# Reading a nanobody interface with HPr

The starting design is a 123-residue nanobody set against HPr, a phosphocarrier protein from Bacillota.

Target sequence: MLSKKITIINESGLHARPAAILAQAAMKCDSEITIVTPEKTINPKSILGIMAAAIKKGTEIELQCEGTTEKEDLEKLAQLIESGLGE

Starting design: QVQLVESGGGLVQAGGSLRLSCAASGRTFNALETAWFRQAPGKEREFVAAVNSYGSTDYADSVKGRFTISRDNAKNTVFLQMNSLKPEDTAVYYCAAATLYFEGDDIKIELYWGQGTQVTVSS

Computed backbone of the complex, before any changes:
Amino acid sequence: MLSKKITIINESGLHARPAAILAQAAMKCDSEITIVTPEKTINPKSILGIMAAAIKKGTEIELQCEGTTEKEDLEKLAQLIESGLGE
Amino acid sequence: QVQLVESGGGLVQAGGSLRLSCAASGRTFNALETAWFRQAPGKEREFVAAVNSYGSTDYADSVKGRFTISRDNAKNTVFLQMNSLKPEDTAVYYCAAATLYFEGDDIKIELYWGQGTQVTVSS
């Protein structure tokens, strides 16, 4: 398992549009993917699960990837989140 | 548009089981992510479980191992199998669905909610 702590930069947090972008990217990964927030753990392949977590700007999350492609998947998803998920 | 109707709620003793159903009307059911939420009196609505159009699932930590979400695309129906029920599971359970569509380069999401079904777990 590889992990990275990332601070969410989206002004409205992980609302509908960034949630959809993240989930679509996560669905293309072969790793088991988990996002850990201070309050809960979520599967980022679920748009509704991401939105329900109410992740706000400034929240530090831990992105976790486990599997044969864990390094590539972590790097891709981390870069996508750090770039603002299309915002 | 999408309409969601929940059924299967009721009164059950702790340790028992219930199966909730959510029937969807709409031609785009196969593209939907569907979920169950619940709301106990005096509490905020909380996420229970979701299943996306590819069959990937997510569960709240409090229900993992006890609840199973599934979908039947032929019947446009999502199910929540609830086993090992606890009094803490007492709530109104809502079915939700999300659809994605594109307007040019923008991604838009529409959310739909059912009216809810009551689940009461007695000790």

Residues are numbered sequentially along each chain, without an antibody numbering scheme. All structures and outcomes here come from computational prediction, with the interface evaluated in models and nothing measured.

In CDR1, the binder's Glu33 hydrogen-bonds to the target's Ser46 and to the backbone of Ile47 and Leu48, where a loop enters a helix. The binder's Ala35, Ala98, Phe37 and Phe47 cover that helix at Leu48, Gly49 and Ala52. CDR2 follows the target loop at Asn43 and Lys45. CDR2 and CDR3 also reach another helix, spanning Ala16 to Met27, where the binder's Asp106 forms a salt bridge with Arg17.

Each variant is compared with the parent sequence, the best design up to that point.

## Contacts from CDR3 and CDR1

I107L in CDR3, when compared with the parent sequence, produces looser predicted binding. Ile107 rests against the target's Ile21, whereas leucine only grazes Arg17, Ile21 and Gln24. The binder's Phe37 also loses contact with Ala52. The two side chains are equal in size, so the position of the branch probably matters.

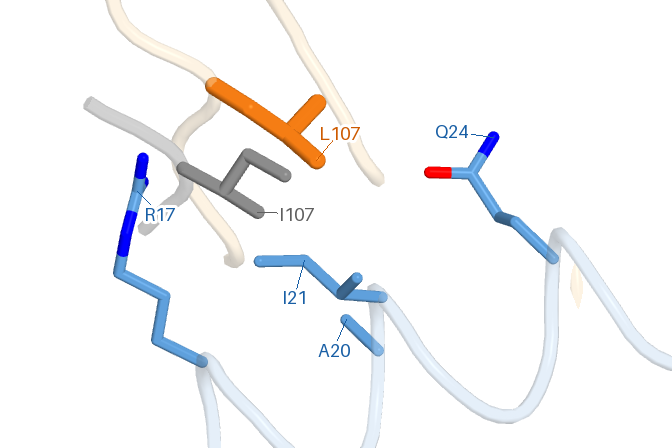
I107L beside target Arg17, Ala20, Ile21 and Gln24, with the old side chain gray, the new one orange and target residues blue. In every panel, a dashed line is a polar contact in that particular model; the text follows the consensus of the predictions, so the two can differ.

Once E33Q is made in CDR1, the predicted interaction with the target is severely undermined. Glutamate bonds to the target's Ser46 and the backbone of Ile47 and Leu48; with glutamine, no reliable pose emerges. The first turn of a helix exposes backbone NH groups, which a negative carboxylate probably satisfies better than a neutral amide.

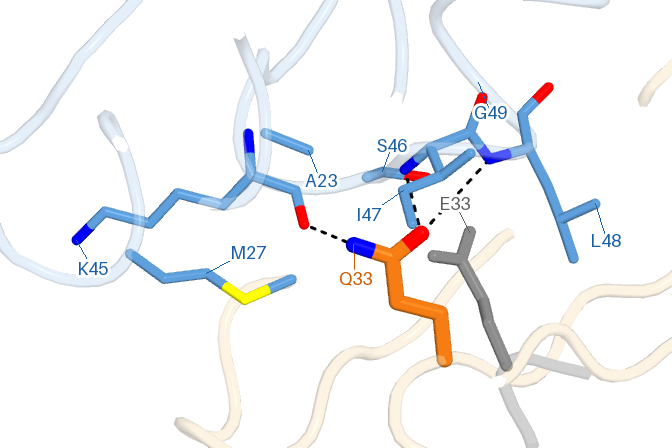
E33Q with target residues including Ser46, Ile47 and Leu48.

For the L32Y variant, also in CDR1, predicted affinity rises. Neither leucine nor tyrosine touches the target consistently here, although the binder's Asp58 gains a contact with Ile42. The contacts offer no direct explanation. Tyr32 joins the parent sequence.

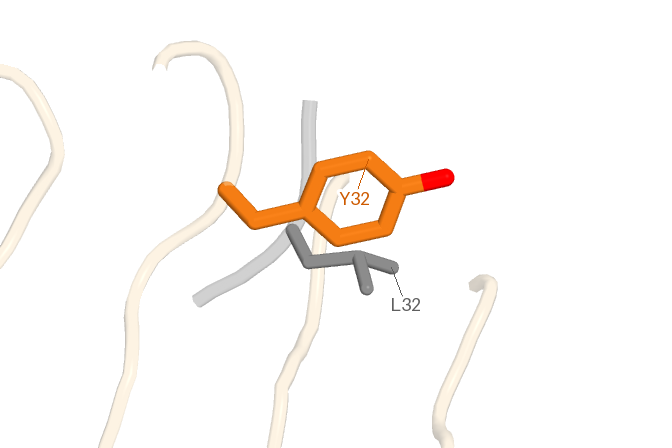
L32Y, with no target residue near enough to draw.

## The helical surfaces

In this binder, Y54W in CDR2 reduces predicted binding. Both rings lie against the target's Met27, so the contacts leave the loss unexplained. The larger indole may be harder to accommodate.

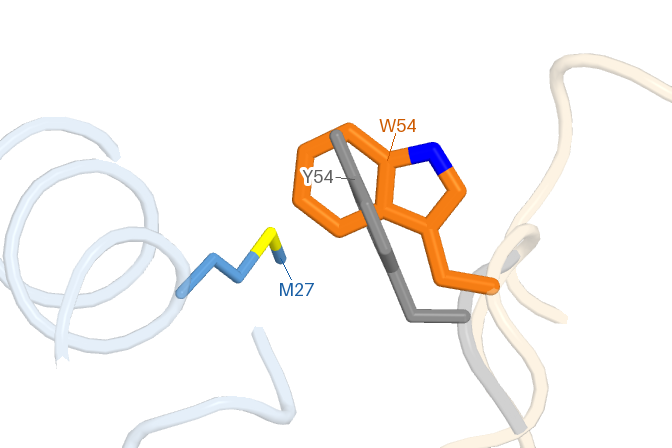
Y54W beside target Met27.

I109V in CDR3 produces tighter predicted binding than the parent sequence. Valine, one carbon smaller, keeps the contact with the target's Ala16. Elsewhere, the binder's Tyr32 now bonds to the Lys45 backbone and leans on Ile47, while Glu33 gives up its side-chain packing against Ile47. The shorter residue may let the binder settle differently. Val109 is carried forward.

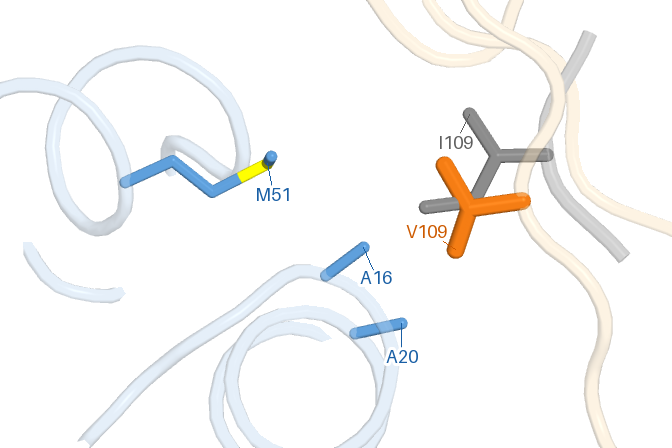
I109V with target Ala16, Ala20 and Met51.

Once A35V is made in CDR1, the modelled interaction is greatly weakened. Valine touches the target's Leu48 as alanine does, but the binder's Glu33 and Phe47 lose their packing against that leucine, and Tyr32 loses its bond to Lys45. New contacts from Asp58 to the target's Asn43 and from Leu111 to Met51 do not compensate. The extra bulk seems to crowd the space that receives Leu48.

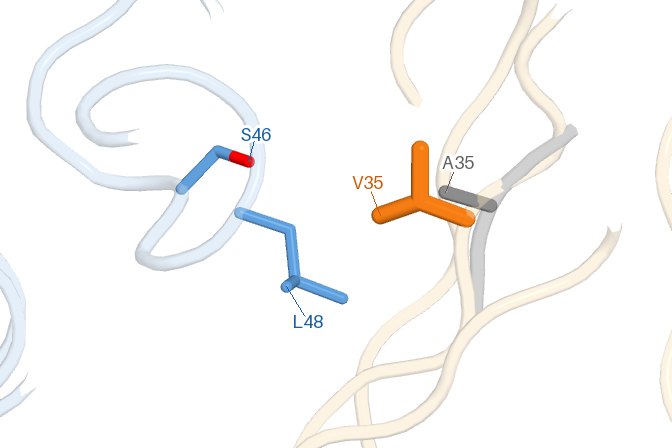
A35V beside target Ser46 and Leu48.

## Along the CDR3 loop

For the L100G variant, predicted affinity falls. Leucine lies against the target's Gln24 and Ile47, while glycine offers only a backbone hydrogen bond to Gln24. The binder's Tyr32 loses its hold on Lys45 and Ile47, though Glu33 regains Ile47 and Ile107 engages Arg17. Lost nonpolar surface and a more flexible loop could both contribute.

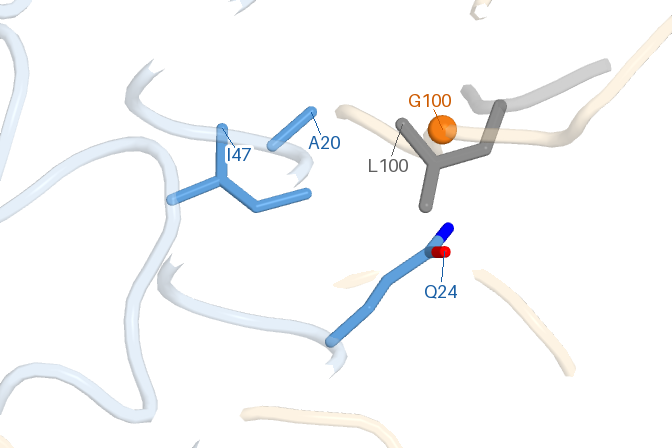
L100G with target Ala20, Gln24 and Ile47.

In this binder, V109P sharply reduces predicted binding. Valine sits against the target's Ala16, but the proline variant cannot be placed with confidence. Proline restricts the backbone and removes an NH group, which may disrupt the shape of CDR3.

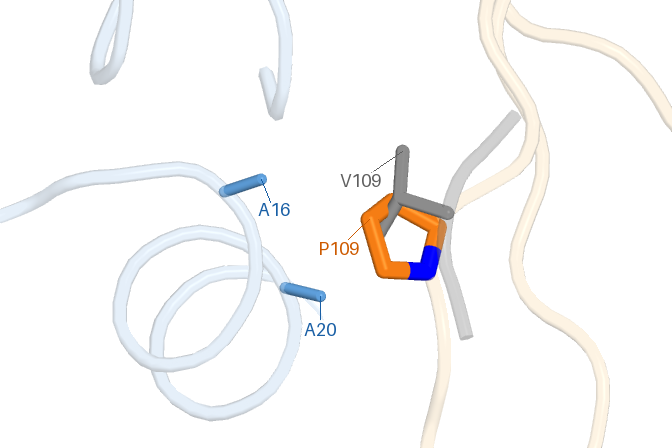
V109P beside target Ala16 and Ala20.

Y101T, compared with the parent sequence, produces tighter binding in the prediction. Neither residue makes a lasting contact with the target, so the contacts do not account for the gain. An effect on the loop's own conformation is possible. Thr101 enters the parent sequence.

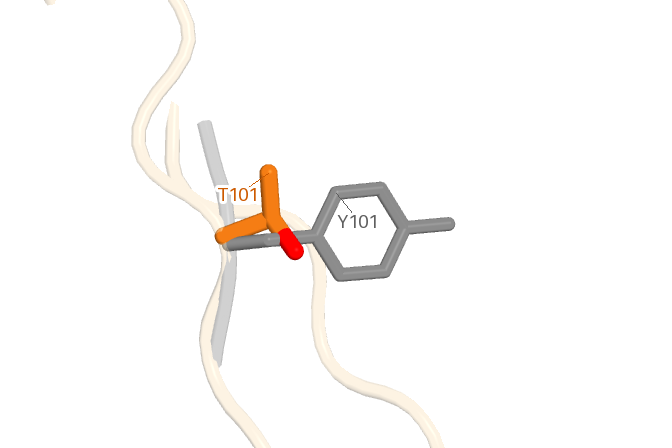
Y101T, with no target residue within drawing range.

Once F102Y is made, the predicted interaction is essentially preserved. Phenylalanine just brushes the target's Gln24, and tyrosine forms a hydrogen bond with it. Such a bond may largely replace one to water, giving little net benefit. Phe102 stays.

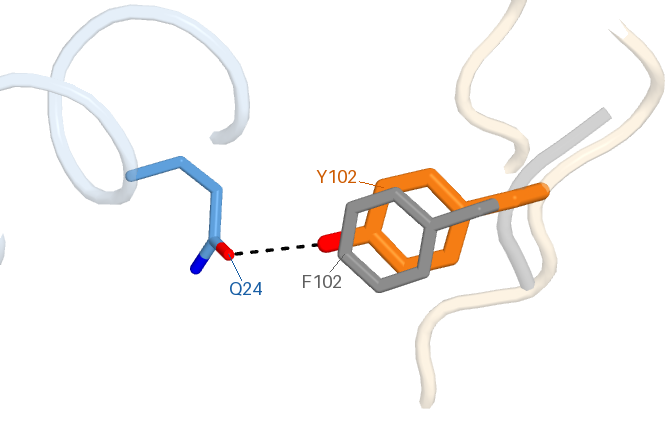
F102Y beside target Gln24.

## Around the target's Ile47

For the E33L variant, predicted affinity falls steeply. Leucine's side chain cannot make glutamate's hydrogen bonds to the target's Ser46 or the Ile47 and Leu48 backbone, and no dependable pose is found. Despite its hydrophobic neighbors, this site appears to need a polar partner.

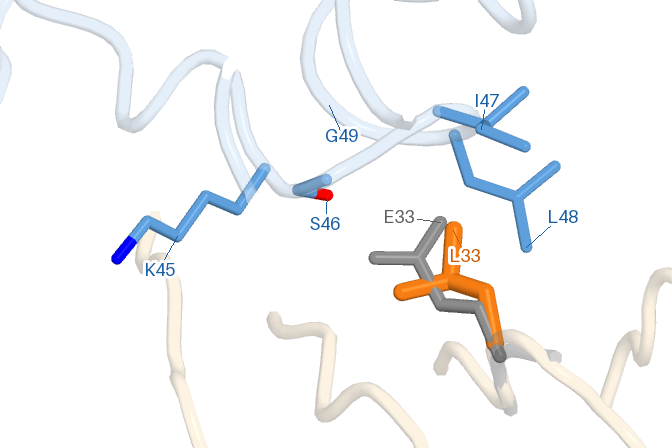
E33L, with the variant laid onto the earlier design's pose, near target Ser46, Ile47 and Leu48.

In this binder, L100I reduces predicted binding. Both leucine and isoleucine meet the target's Ile47, so the contacts alone do not distinguish them. Together with the glycine variant, this suggests that position 100 benefits from both leucine's bulk and its shape.

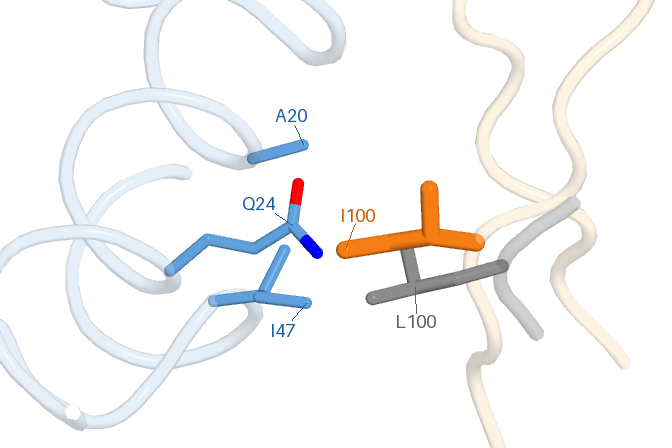
L100I with target Ala20, Gln24 and Ile47.

Y32P produces much looser predicted binding than the parent sequence. Tyrosine bonds to the target's Lys45 backbone and rests on Ile47, whereas proline keeps no regular contact. The binder's Ser56 and Asp58 also lose packing against Lys45 and Ser46, respectively, while Glu33 picks up Ile47. Beyond removing tyrosine's contacts, proline may distort CDR1 right beside Glu33.

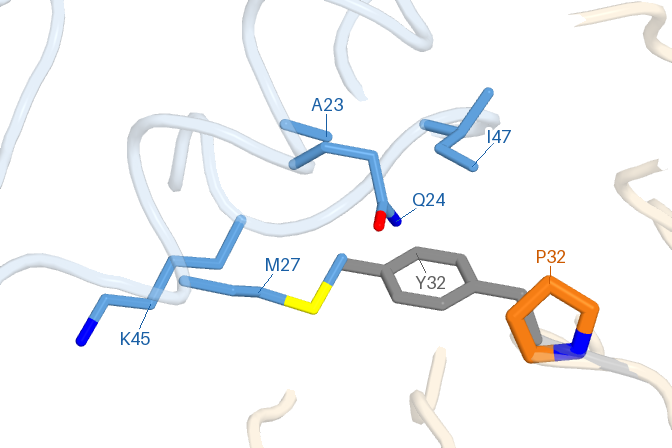
Y32P with target residues including Met27, Lys45 and Ile47.

## Aromatic rings near Met27 and Gln24

Once Y54F is made, the modelled interaction stays much as in the parent sequence. Phenylalanine retains the contact with the target's Met27. The hydroxyl therefore seems dispensable, and a single ring appears to suit this position better than tryptophan's double ring. Tyr54 is retained.

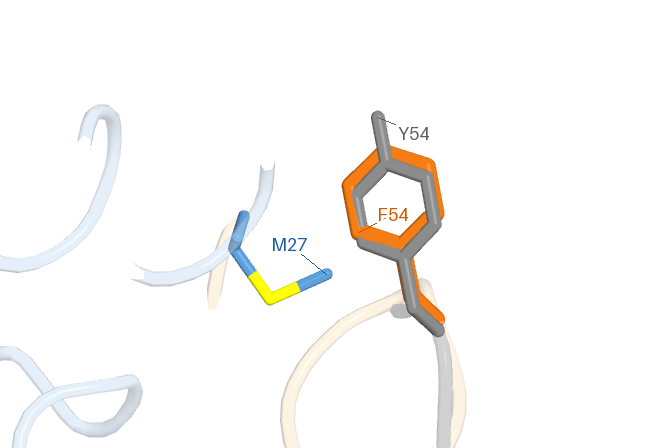
Y54F beside target Met27.

For the F102W variant, predicted affinity stays about level. Tryptophan, like phenylalanine, only skims the target's Gln24. With all three aromatics faring alike, position 102 looks peripheral, and the parent sequence is unchanged.

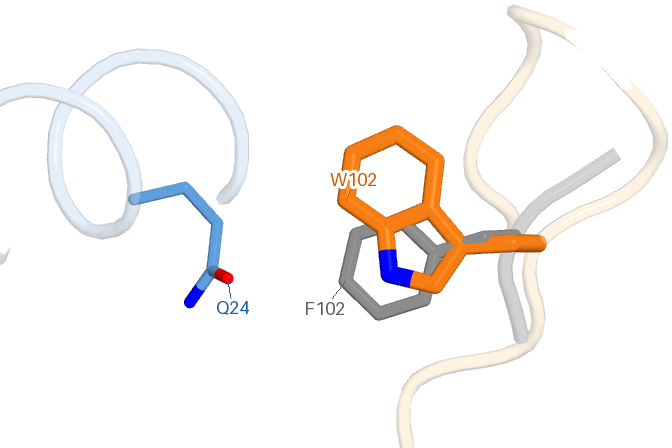
F102W beside target Gln24.

## Around the target's Ser46

E33Q, now made in the parent sequence carrying Tyr32, Thr101 and Val109, greatly reduces predicted binding. Glutamine still bonds to the target's Ser46 and touches Leu48, but the backbone bonds to Ile47 and Leu48 disappear and the binder adopts another pose. Bonding to the serine alone appears insufficient.

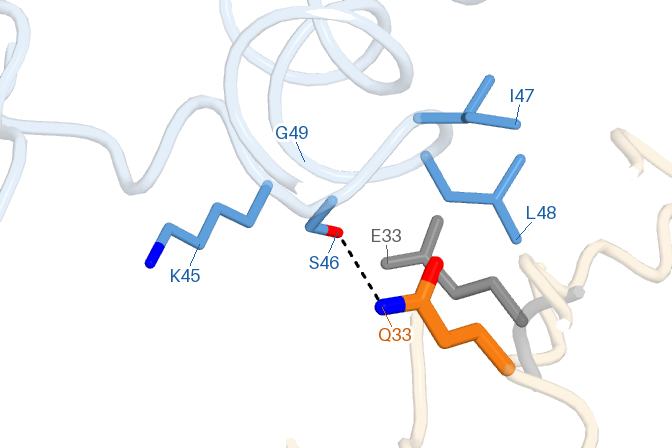
E33Q with target Lys45, Ser46, Ile47, Leu48 and Gly49.

A50D in CDR2, compared with the parent sequence, produces far looser predicted binding. Alanine lightly touches the target's Ser46, and aspartate adds a hydrogen bond to it. However, the binder's Phe47 loses contact with Leu48, and Asn52 and Ser56 lose their bonds to the Lys45 backbone and Asn43, respectively. A larger, charged group close to Glu33's partner probably disturbs more than its new bond repays.

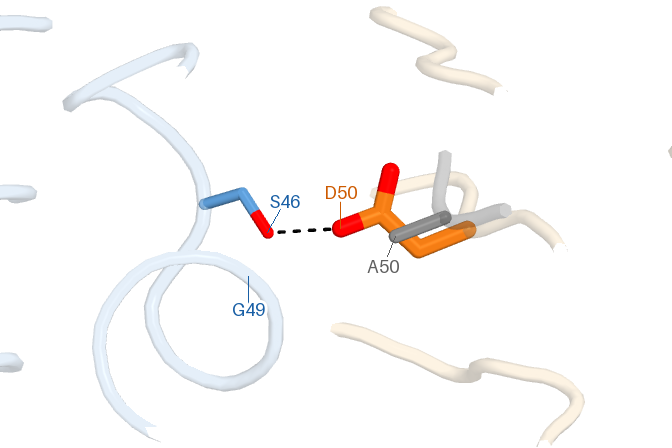
A50D beside target Ser46 and Gly49.

## The interface as a whole

The best design combines L32Y, Y101T and I109V. Its interface is modelled with confidence, and it is predicted to bind far better than the starting design.

Final design: QVQLVESGGGLVQAGGSLRLSCAASGRTFNAYETAWFRQAPGKEREFVAAVNSYGSTDYADSVKGRFTISRDNAKNTVFLQMNSLKPEDTAVYYCAAATLTFEGDDIKVELYWGQGTQVTVSS

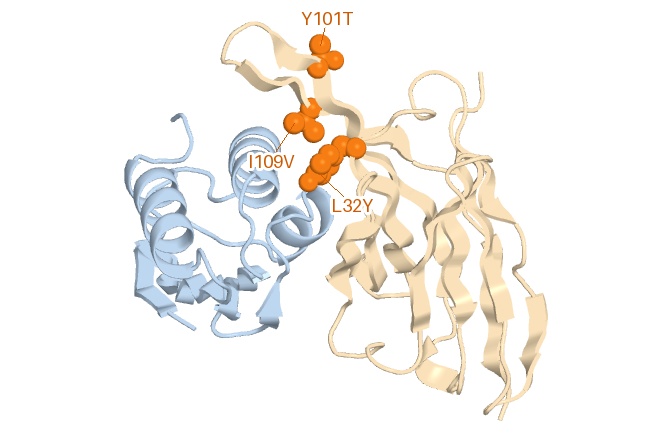
The final complex, with the target pale blue, the binder pale orange and side chains that differ from the start shown as orange spheres.

The predictions favor, above all, glutamate at binder position 33, bonding to the target's Ser46 and the backbone of Ile47 and Leu48. Nearby they favor small alanines at 35 and 50, which seem to leave room for the target's helix to meet Phe37 and Phe47. Tyrosine is preferred at 32, leucine at 100 against the target's Ile47, isoleucine at 107 against Ala20 and Ile21, and valine at 109 against Ala16. Position 54 takes tyrosine or phenylalanine against Met27. Threonine is favored over tyrosine at 101, and 102 tolerates all three aromatics.

The CDR2 hydrogen bonds to the target's Asn43 and Lys45 and the binder's Asp106 salt bridge to Arg17 remain in the final model, although no variant alters the residues that make them. The predictions argue against neutralizing Glu33, enlarging Ala35, charging Ala50, or putting proline at 32 or 109. They also discourage tryptophan at 54, glycine at 100, and exchanging leucine and isoleucine at 100 or 107.